The target is the oxygen regulatory protein NreC from Cytophagales.

Target sequence: MIKILIADDHQLFNDGIKMMLSPEDNIQIVGQVFTGKDVMDAIHRLSPNVVLLDINMPHLNGLEVAAQIMQHHPSLKVIILTMYNDRKFVEDCQKMGVQGYILKNSGVDEVIMAIESVMSDKKYYDPKLTKSTTNNQHTDDFFMKQFQLTKREIEIIGLIGKSYTNEEVADKLFLSIATVKTHRNNINLKLGINKPADLVKFAIENGLS

Starting minibinder: SRMARKRRKAFKQVFSALIDFLRKNASPEDTENFKKILSDTLEKTDFGTLKETEKAMKLLMKLVYYYETL

Modelled complex:
């Protein structure tokens, strides 16, 4: 029985993680905390095997919380669960010895694999942390239906999320620059986006890049 | 299967919680749009397969995070 503490300040998301893991017979959620300052007390009371730790909680940042856990509870496994794919931050977690780092846009399987890996004294860092997010065919099908985006348009969104210029997109996809600009205009209309930075944000936040 | 029923139940619980949140914090039009999308996902997903379950839960949790942080 693997005892899990969930630390995330977003109550609906925190509850969602609990419900998402509830089908697993070998996992027990022993507690939920919603602020960074409550984490250490909850660890003491509940004696978890693993902490799923969000880095963006009130009062303490996640690196400070992880450092306190690593110092005072060296046998406790820490998995960072976050939206941030920042290379410097990931490297800082690796140097500290944090056992796991996964993105909140990961599937339930990836969370379970991370838990099992750290319980086997292995580290689990999301393979996509060093790469741009590749297109997922099932995720792409959703966005194609929801926004009436073509497969080509999803490919272009992905490259824009990687900060490719129109010229670089054209070269990679064997299109003219004029054709890329036409596709970007159509994407902007379909998404209701009129600022280039908002399209980059959309691509990153939705795992299209 | 037993696992498929457990996964469907978990999806339904998160779905219901998200809709209750949206009723308090979003327009009725937005709430109904997301309810339709998630109801269609619930009906079409084969929760017996891990890959389809992962895709459905990933969509649901992205929507949860999006609305709770904005």
């Amino acid at each position: 029985m693997i005892k899990i503490l969930i630390a995330d300040d977003h109550q609906l998301f925190n509850d969602g993680i609990k419900m998402m893991l509830s089908p697993e017979d070998n996992i027990q959620i022993v507690g939920q905390v919603f602020t960074g300052k409550d984490v250490m007390d909850a660890i003491h009371r509940l004696s978890p095997n693993v902490v799923l730790l969000d880095i963006n909680m009130p009062h303490l940042n996640g690196l400070e919380v992880a450092a306190q856990i690593m110092q005072h509870h060296p046998s406790l496994k820490v998995i960072i669960l976050t939206m941030y794919n920042d290379r410097k931050f990931v490297e800082d977690c690796q140097k500290m010895g944090v056992q796991g780092y996964i993105l909140k846009n990961s599937g339930v399987d990836e969370v379970i694999m991370a838990i099992e890996s750290v319980m086997s004294d292995k580290k689990y860092y999301d393979p996509k942390l060093t790469k741009s997010t590749t297109n997922n065919q099932h995720t792409d099908d959703f966005f194609m239906k929801q926004f009436q985006l073509t497969k080509r348009e999803i490919e272009i969104i992905g490259l824009i999320g990687k900060s490719y210029t129109n010229e670089e997109v054209a070269d990679k996809l064997f299109l003219s620059i004029a054709t890329v600009k036409t596709h970007r205009n159509n994407i902007n209309l379909k998404l209701g986006i009129n600022k280039p930075a908002d399209l980059v944000k959309f691509a990153i936040e939705n795992g299209l890049s | 299967s037993r696992m498929a029923r457990k996964r469907r139940k978990a999806f339904k619980q998160v779905f219901s919680a998200l809709i209750d949140f949206l009723r308090k914090n979003a327009s009725p039009e937005d709430t109904e749009n997301f309810k339709k999308i998630l109801s269609d996902t619930l009906e079409k997903t084969d929760f017996g397969t891990l890959k389809e379950t992962e895709k459905a839960m990933k969509l649901l949790m992205k929507l949860v995070y999006y609305y709770e942080t904005l």

Every structure and effect described here is a computed prediction, and none comes from a measurement.

The first variant carries R2→G/A10→W, both in the binder's helix 1. It comes out behind the starting design in the prediction, so the start remains the reference, meaning the best design so far. Neither has a reliable placement on the target, leaving no contacts to compare. Glycine tends to loosen a helix and tryptophan needs far more room than alanine, so either mutation could be responsible.

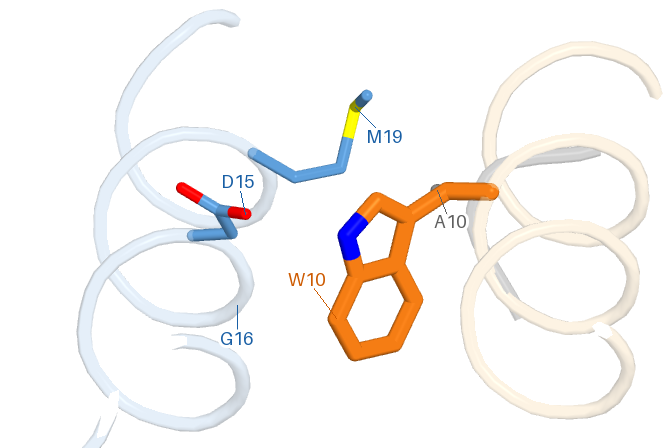
A10→W near target D15, G16 and M19, with the old binder laid onto the new pose; close-ups show the old side chain in gray, the new one in orange and target residues in blue. The close-ups each come from a single predicted structure, whose polar contacts are dashed; the text counts only contacts that most of the models share.

K62→A, in helix 3, leaves computed binding about where it was. The lysine's position on the target is uncertain, and the alanine finds no consistent partner there. Removing this long, positively charged side chain brings no evident gain, and the reference stays.

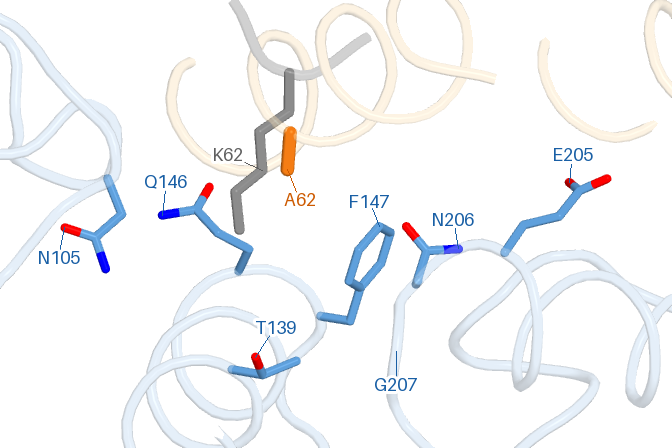
K62→A, with target residues including N105, E205 and N206.

With R2→K in helix 1, the predicted effect is neutral. The mutation preserves a positive charge on a flexible side chain, which may be why it matters so little. The binder's placement remains unresolved, and arginine is retained.

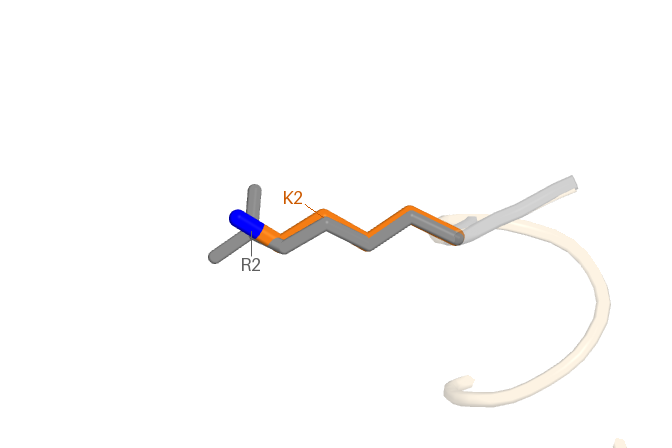
R2→K, with the old binder overlaid on the new pose and no target residue close enough to draw.

M61→F is predicted to impair binding. This helix 3 position stays hydrophobic but trades a flexible chain for a rigid aromatic ring. The ring may be harder to accommodate, although neither version docks clearly enough to show it.

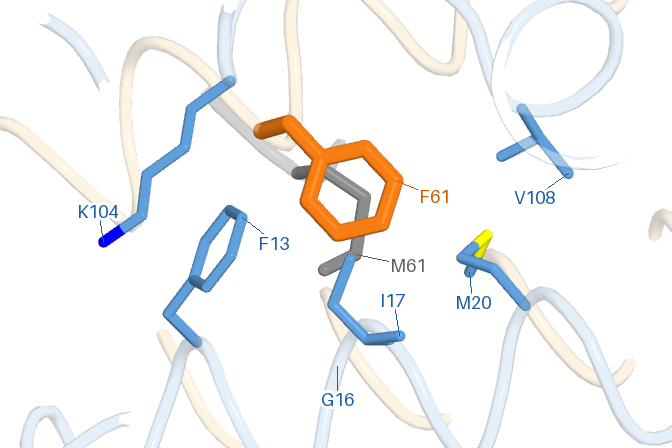
M61→F among target F13, G16, I17, M20, K104 and V108.

One turn along the same helix, V64→A is inferior by the score. Alanine generally suits a helix better than valine, so the loss of hydrophobic surface seems a likelier cause than a weakened helix. There are no dependable contacts to check this against.

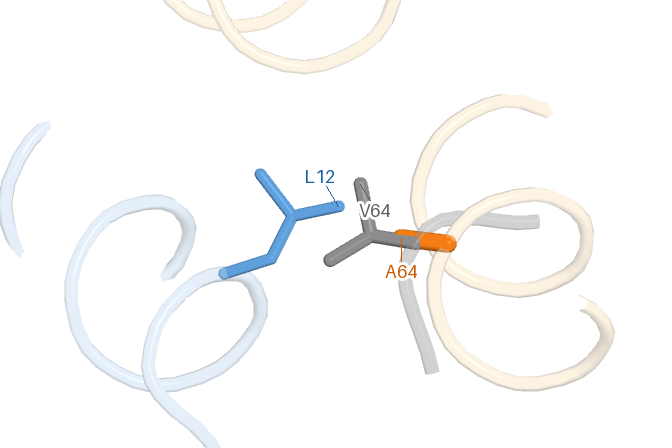
V64→A beside target L12, with the old binder overlaid on the new pose.

Pairing mutations in helices 1 and 3, F21→L/K62→M sends computed binding down. One shrinks a hydrophobic side chain, and the other removes a charge while keeping a long chain. Losing that charge was tolerated in K62→A, but with two mutations and no settled binding mode, the cost cannot be assigned to either.

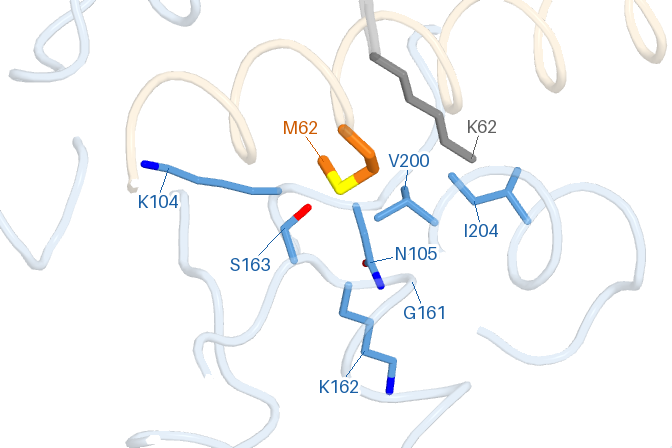
K62→M, with target residues including N105, G161, V200 and I204.

For M61→D, the predicted effect is negative. Aspartate is short, charged, costly to bury and poorly suited to the middle of a helix. Any of these could matter in helix 3, and the uncertain docking does not distinguish among them.

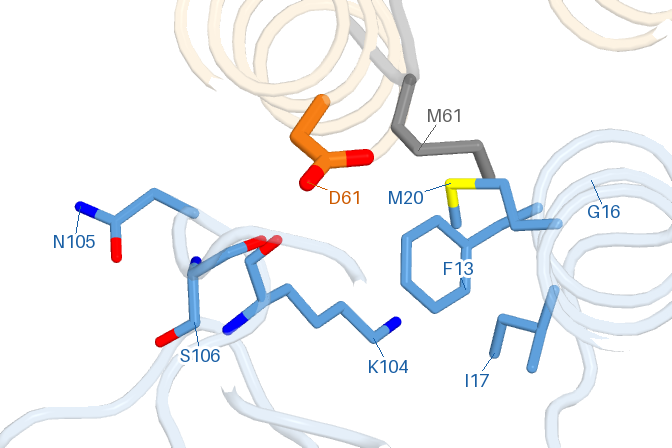
M61→D, with target residues including F13, G16, I17 and M20.

M61→V also comes out behind in the prediction, again without a trustworthy pose. An aromatic, an acidic and a small branched residue have now each fared worse than methionine. This suggests that the position benefits from methionine's length and flexibility as well as its hydrophobicity.

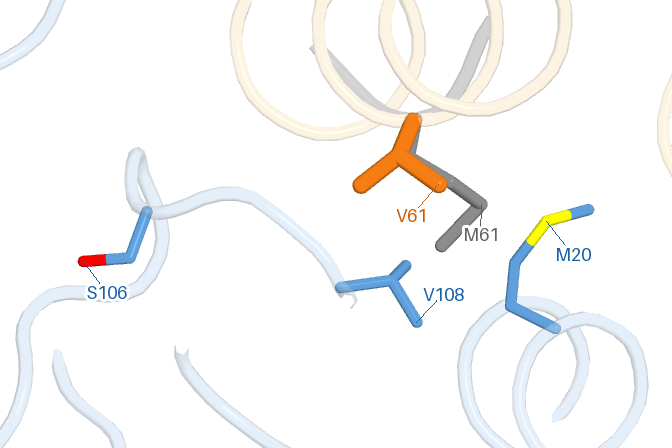
M61→V near target M20, S106 and V108, with the old binder superimposed on the new pose.

The variant E54→W/E68→R is inferior to the reference by the score. It removes two negative charges from helix 3 and puts a bulky ring and a positive charge in their place. The interface is too uncertain to say which change hurts.

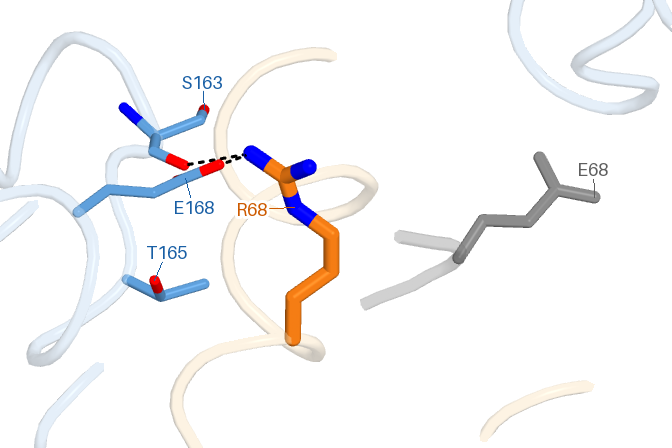
E68→R near target S163, T165 and E168, with the old binder superimposed on the new pose.

Computed binding goes down with V14→Y/K58→V. Helix 1 receives a much larger side chain, while helix 3 swaps lysine for a branched residue less inclined to form a helix. Crowding and reduced helix stability are both plausible, but no reliable contacts support either.

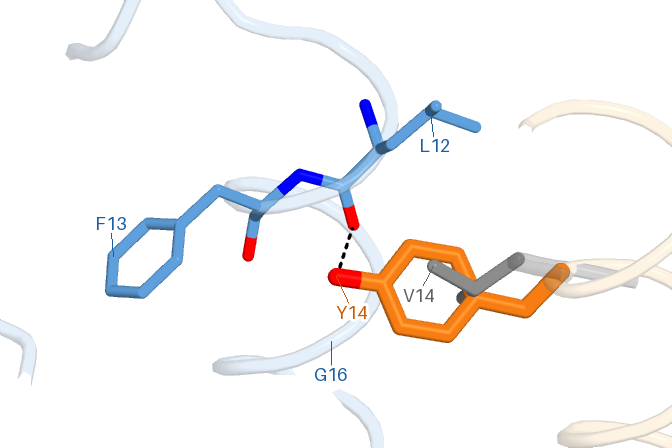
V14→Y near target L12, F13 and G16, with the old binder laid onto the new pose.

K58→R comes out about level in the prediction. Where the lysine had no well-defined placement, the arginine just grazes target N105, S106 and G107. Such a light touch from helix 3, with the charge unchanged, appears to add little. The starting design is still the reference.

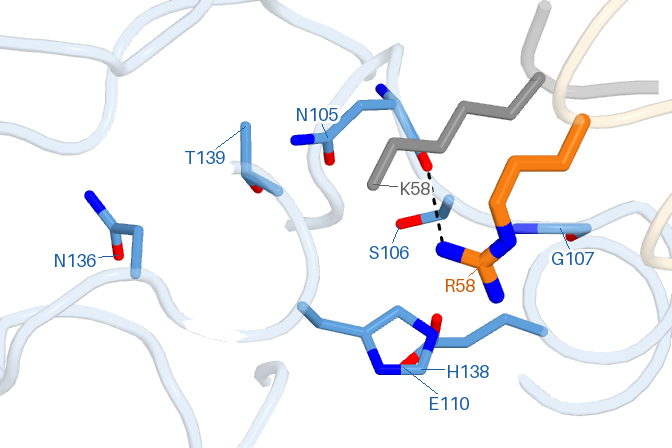
K58→R, with target residues including N105, S106 and G107.

T53→Y, in helix 3, is predicted to improve binding by a large margin. With threonine, the binder had no convincing position on the target. The tyrosine now hydrogen-bonds to the backbone of target M20 and rests against target V108. It offers a broad ring for packing and a hydroxyl held much farther out than threonine's, a combination that probably anchors the helix. This variant becomes the reference.

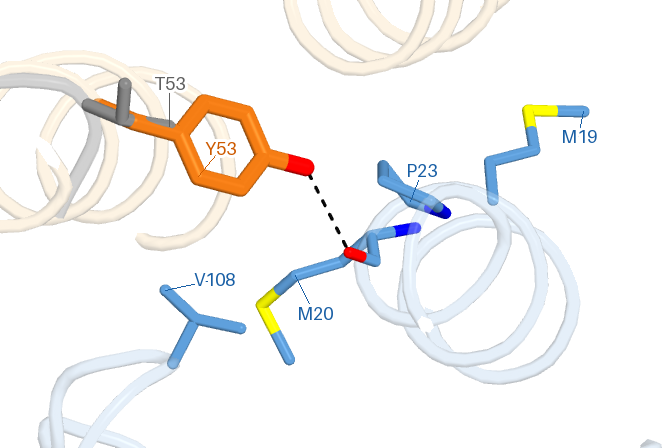
T53→Y among target M19, M20, P23 and V108, with the old binder laid onto the new pose.

On that background, D30→M in helix 2 is about equal by the score. The aspartate hydrogen-bonds to target S176 and T179, whereas methionine keeps no lasting contact, and the binder shifts position. Those hydrogen bonds seem dispensable, or else the shift makes up for them. The mutation is not carried forward.

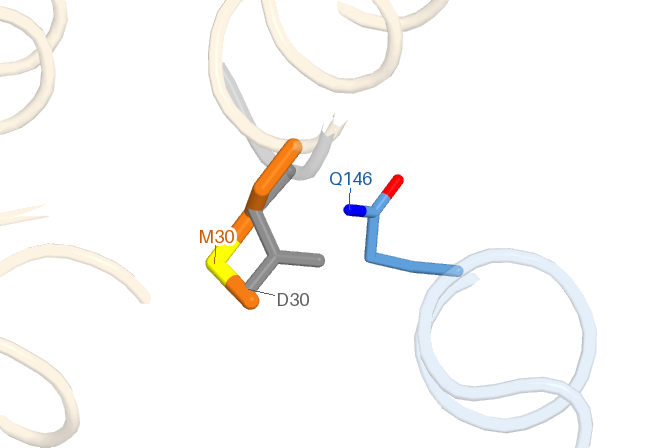
D30→M with target Q146, and the old binder overlaid on the new pose.

M3→F/A10→L has a strongly negative predicted effect. In the reference, both helix 1 residues face target P23, with binder A10 sitting against it and binder M3 only brushing it. With both enlarged, the binder no longer docks in a definite way. A close approach to the proline may leave little room for bulk, though neither mutation is tested alone.

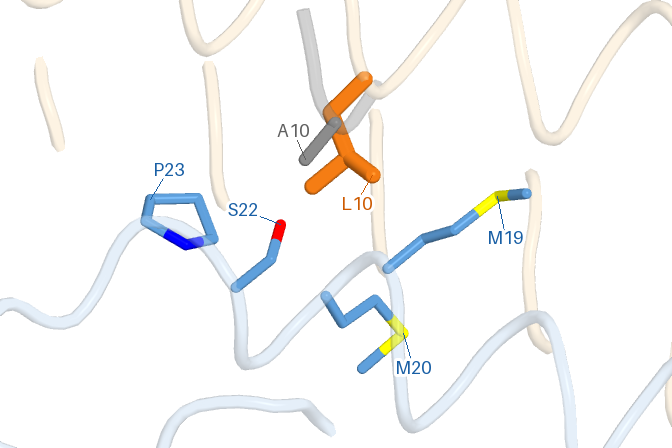
A10→L beside target M19, M20, S22 and P23.

With F34→V in helix 2, computed binding goes up. The phenylalanine lay against target F174 and L175, while the valine makes only glancing contact with target A197. The binder shifts, however, and gains contacts elsewhere: its K6 hydrogen-bonds to the backbone of target P23, its V14 meets target G16, and its N33 leans on target K195. The large ring may have been holding the binder in a less favorable orientation. F34→V joins T53→Y in the reference.

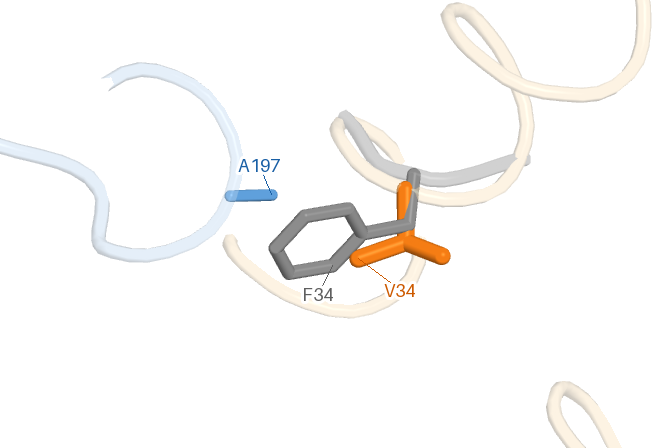
F34→V beside target A197, with the old binder superimposed on the new pose.

E54→S/L70→Q comes out ahead in the prediction. In helix 3, binder E54 touched target V108 and D109, placing two negative charges close together. Serine still nestles against D109, and it hydrogen-bonds to that side chain and to the backbone of both target residues. At the binder's tail, L70 had no regular partner, while glutamine lies against target T165.

Other packing appears too, with binder M3 and Y53 against target P23 and binder L50 against target D109. Trading charge repulsion for hydrogen bonds is an appealing explanation, but the contributions of the two mutations cannot be separated. Both enter the reference.

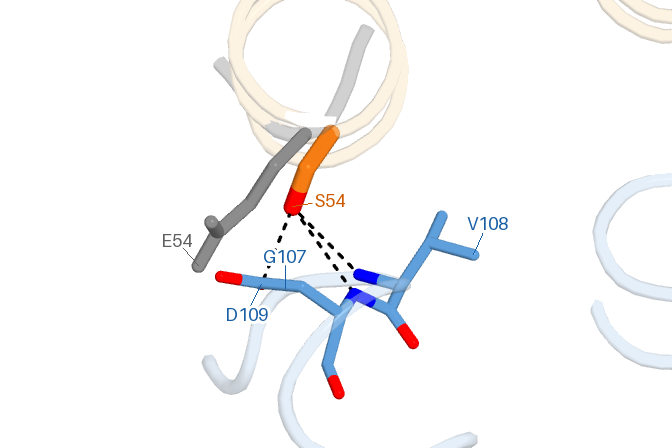
E54→S beside target G107, V108 and D109.

Q13→E is predicted to leave binding essentially unchanged. Glutamine and glutamate have nearly the same shape, and either one rests on target M19 from helix 1. This contact seems indifferent to the added charge, and the reference keeps glutamine.

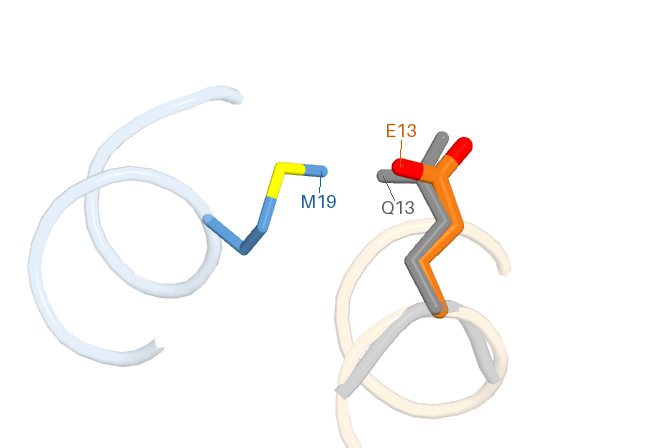
Q13→E beside target M19.

R2→Y/T69→Y is neither superior nor inferior by the score. In helix 1, the arginine's salt bridge with target D25 gives way to a hydrogen bond and packing with the same residue. In helix 3, the new tyrosine keeps threonine's contact with target H10 and adds hydrogen bonds to target H10 and K104. Binder K58 also settles against target G107. The gains may offset the lost salt bridge, or both sites may contribute little. Neither mutation is kept.

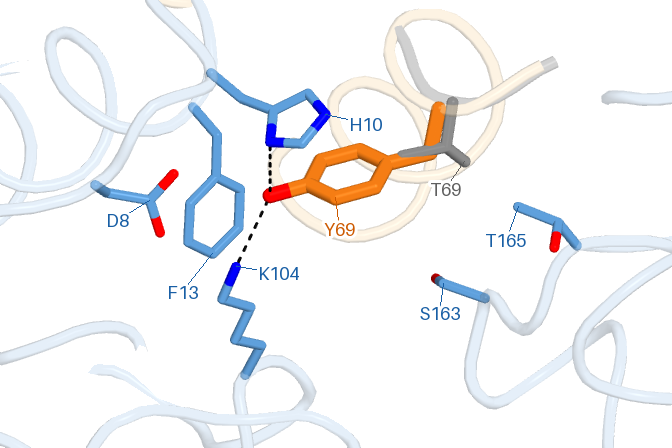
T69→Y, with target residues including H10, F13 and K104.

The best design overall carries F34→V/T53→Y/E54→S/L70→Q. It comes out far ahead of the start in the prediction and has a confidently modelled interface.

Its sequence: SRMARKRRKAFKQVFSALIDFLRKNASPEDTENVKKILSDTLEKTDFGTLKEYSKAMKLLMKLVYYYETQ

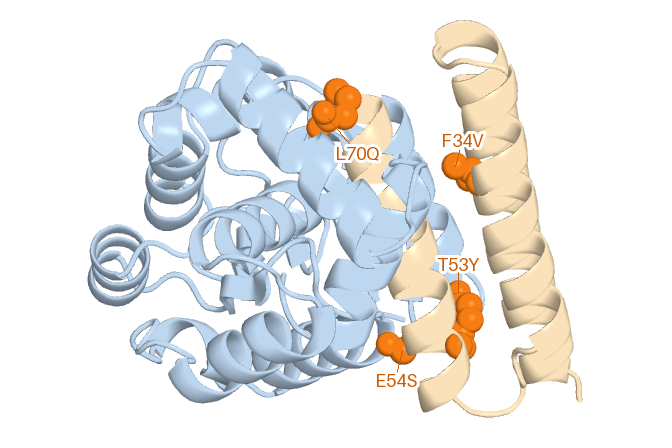
The whole final complex, with the target in pale blue, the binder in pale orange and the side chains that differ from the start as orange spheres.

Against this target, the predictions favor an interface built around binder helix 3. The clearest preference is for tyrosine at position 53, reaching the backbone of target M20 while packing against target V108. Next to it, a small, neutral hydrogen-bonding residue such as serine appears to suit position 54, which faces the acidic target D109. Hydrophobic side chains continue along the helix: binder M57 meets target M20 and V108, binder M61 covers target F13, G16 and I17, and binder V64 meets target L12 and F13. These contacts may explain why replacing M61 or trimming V64 fared poorly, although those variants were made before the binder had a defined pose.

The rest of helix 3 combines aromatic and polar contacts. Binder Y65 and Y66 pack broadly, with Y66 hydrogen-bonding to target R184, and binder E68 hydrogen-bonds to the backbone of target Q11, L12 and F13. Their importance is inferred from the model, since no variant isolates them.

Helix 1 supports this core, with binder A10 against target P23, binder V14 against target G16 and M19, and binder R2 and K6 forming salt bridges with target D25. Compact side chains look safest at positions 10 and 14, though larger ones were tried only alongside other mutations. In helix 2, valine is favored over phenylalanine at position 34, in a pose where binder N33 and I37 lie along the target's K195 to K201 stretch.

The predictions therefore argue against extra bulk facing target P23, a negative charge beside target D109, and aromatic, acidic or short branched substitutes for binder M61. Added contacts at the binder's ends need not raise computed binding, so each side chain is best judged by how well the whole binder sits with it in place.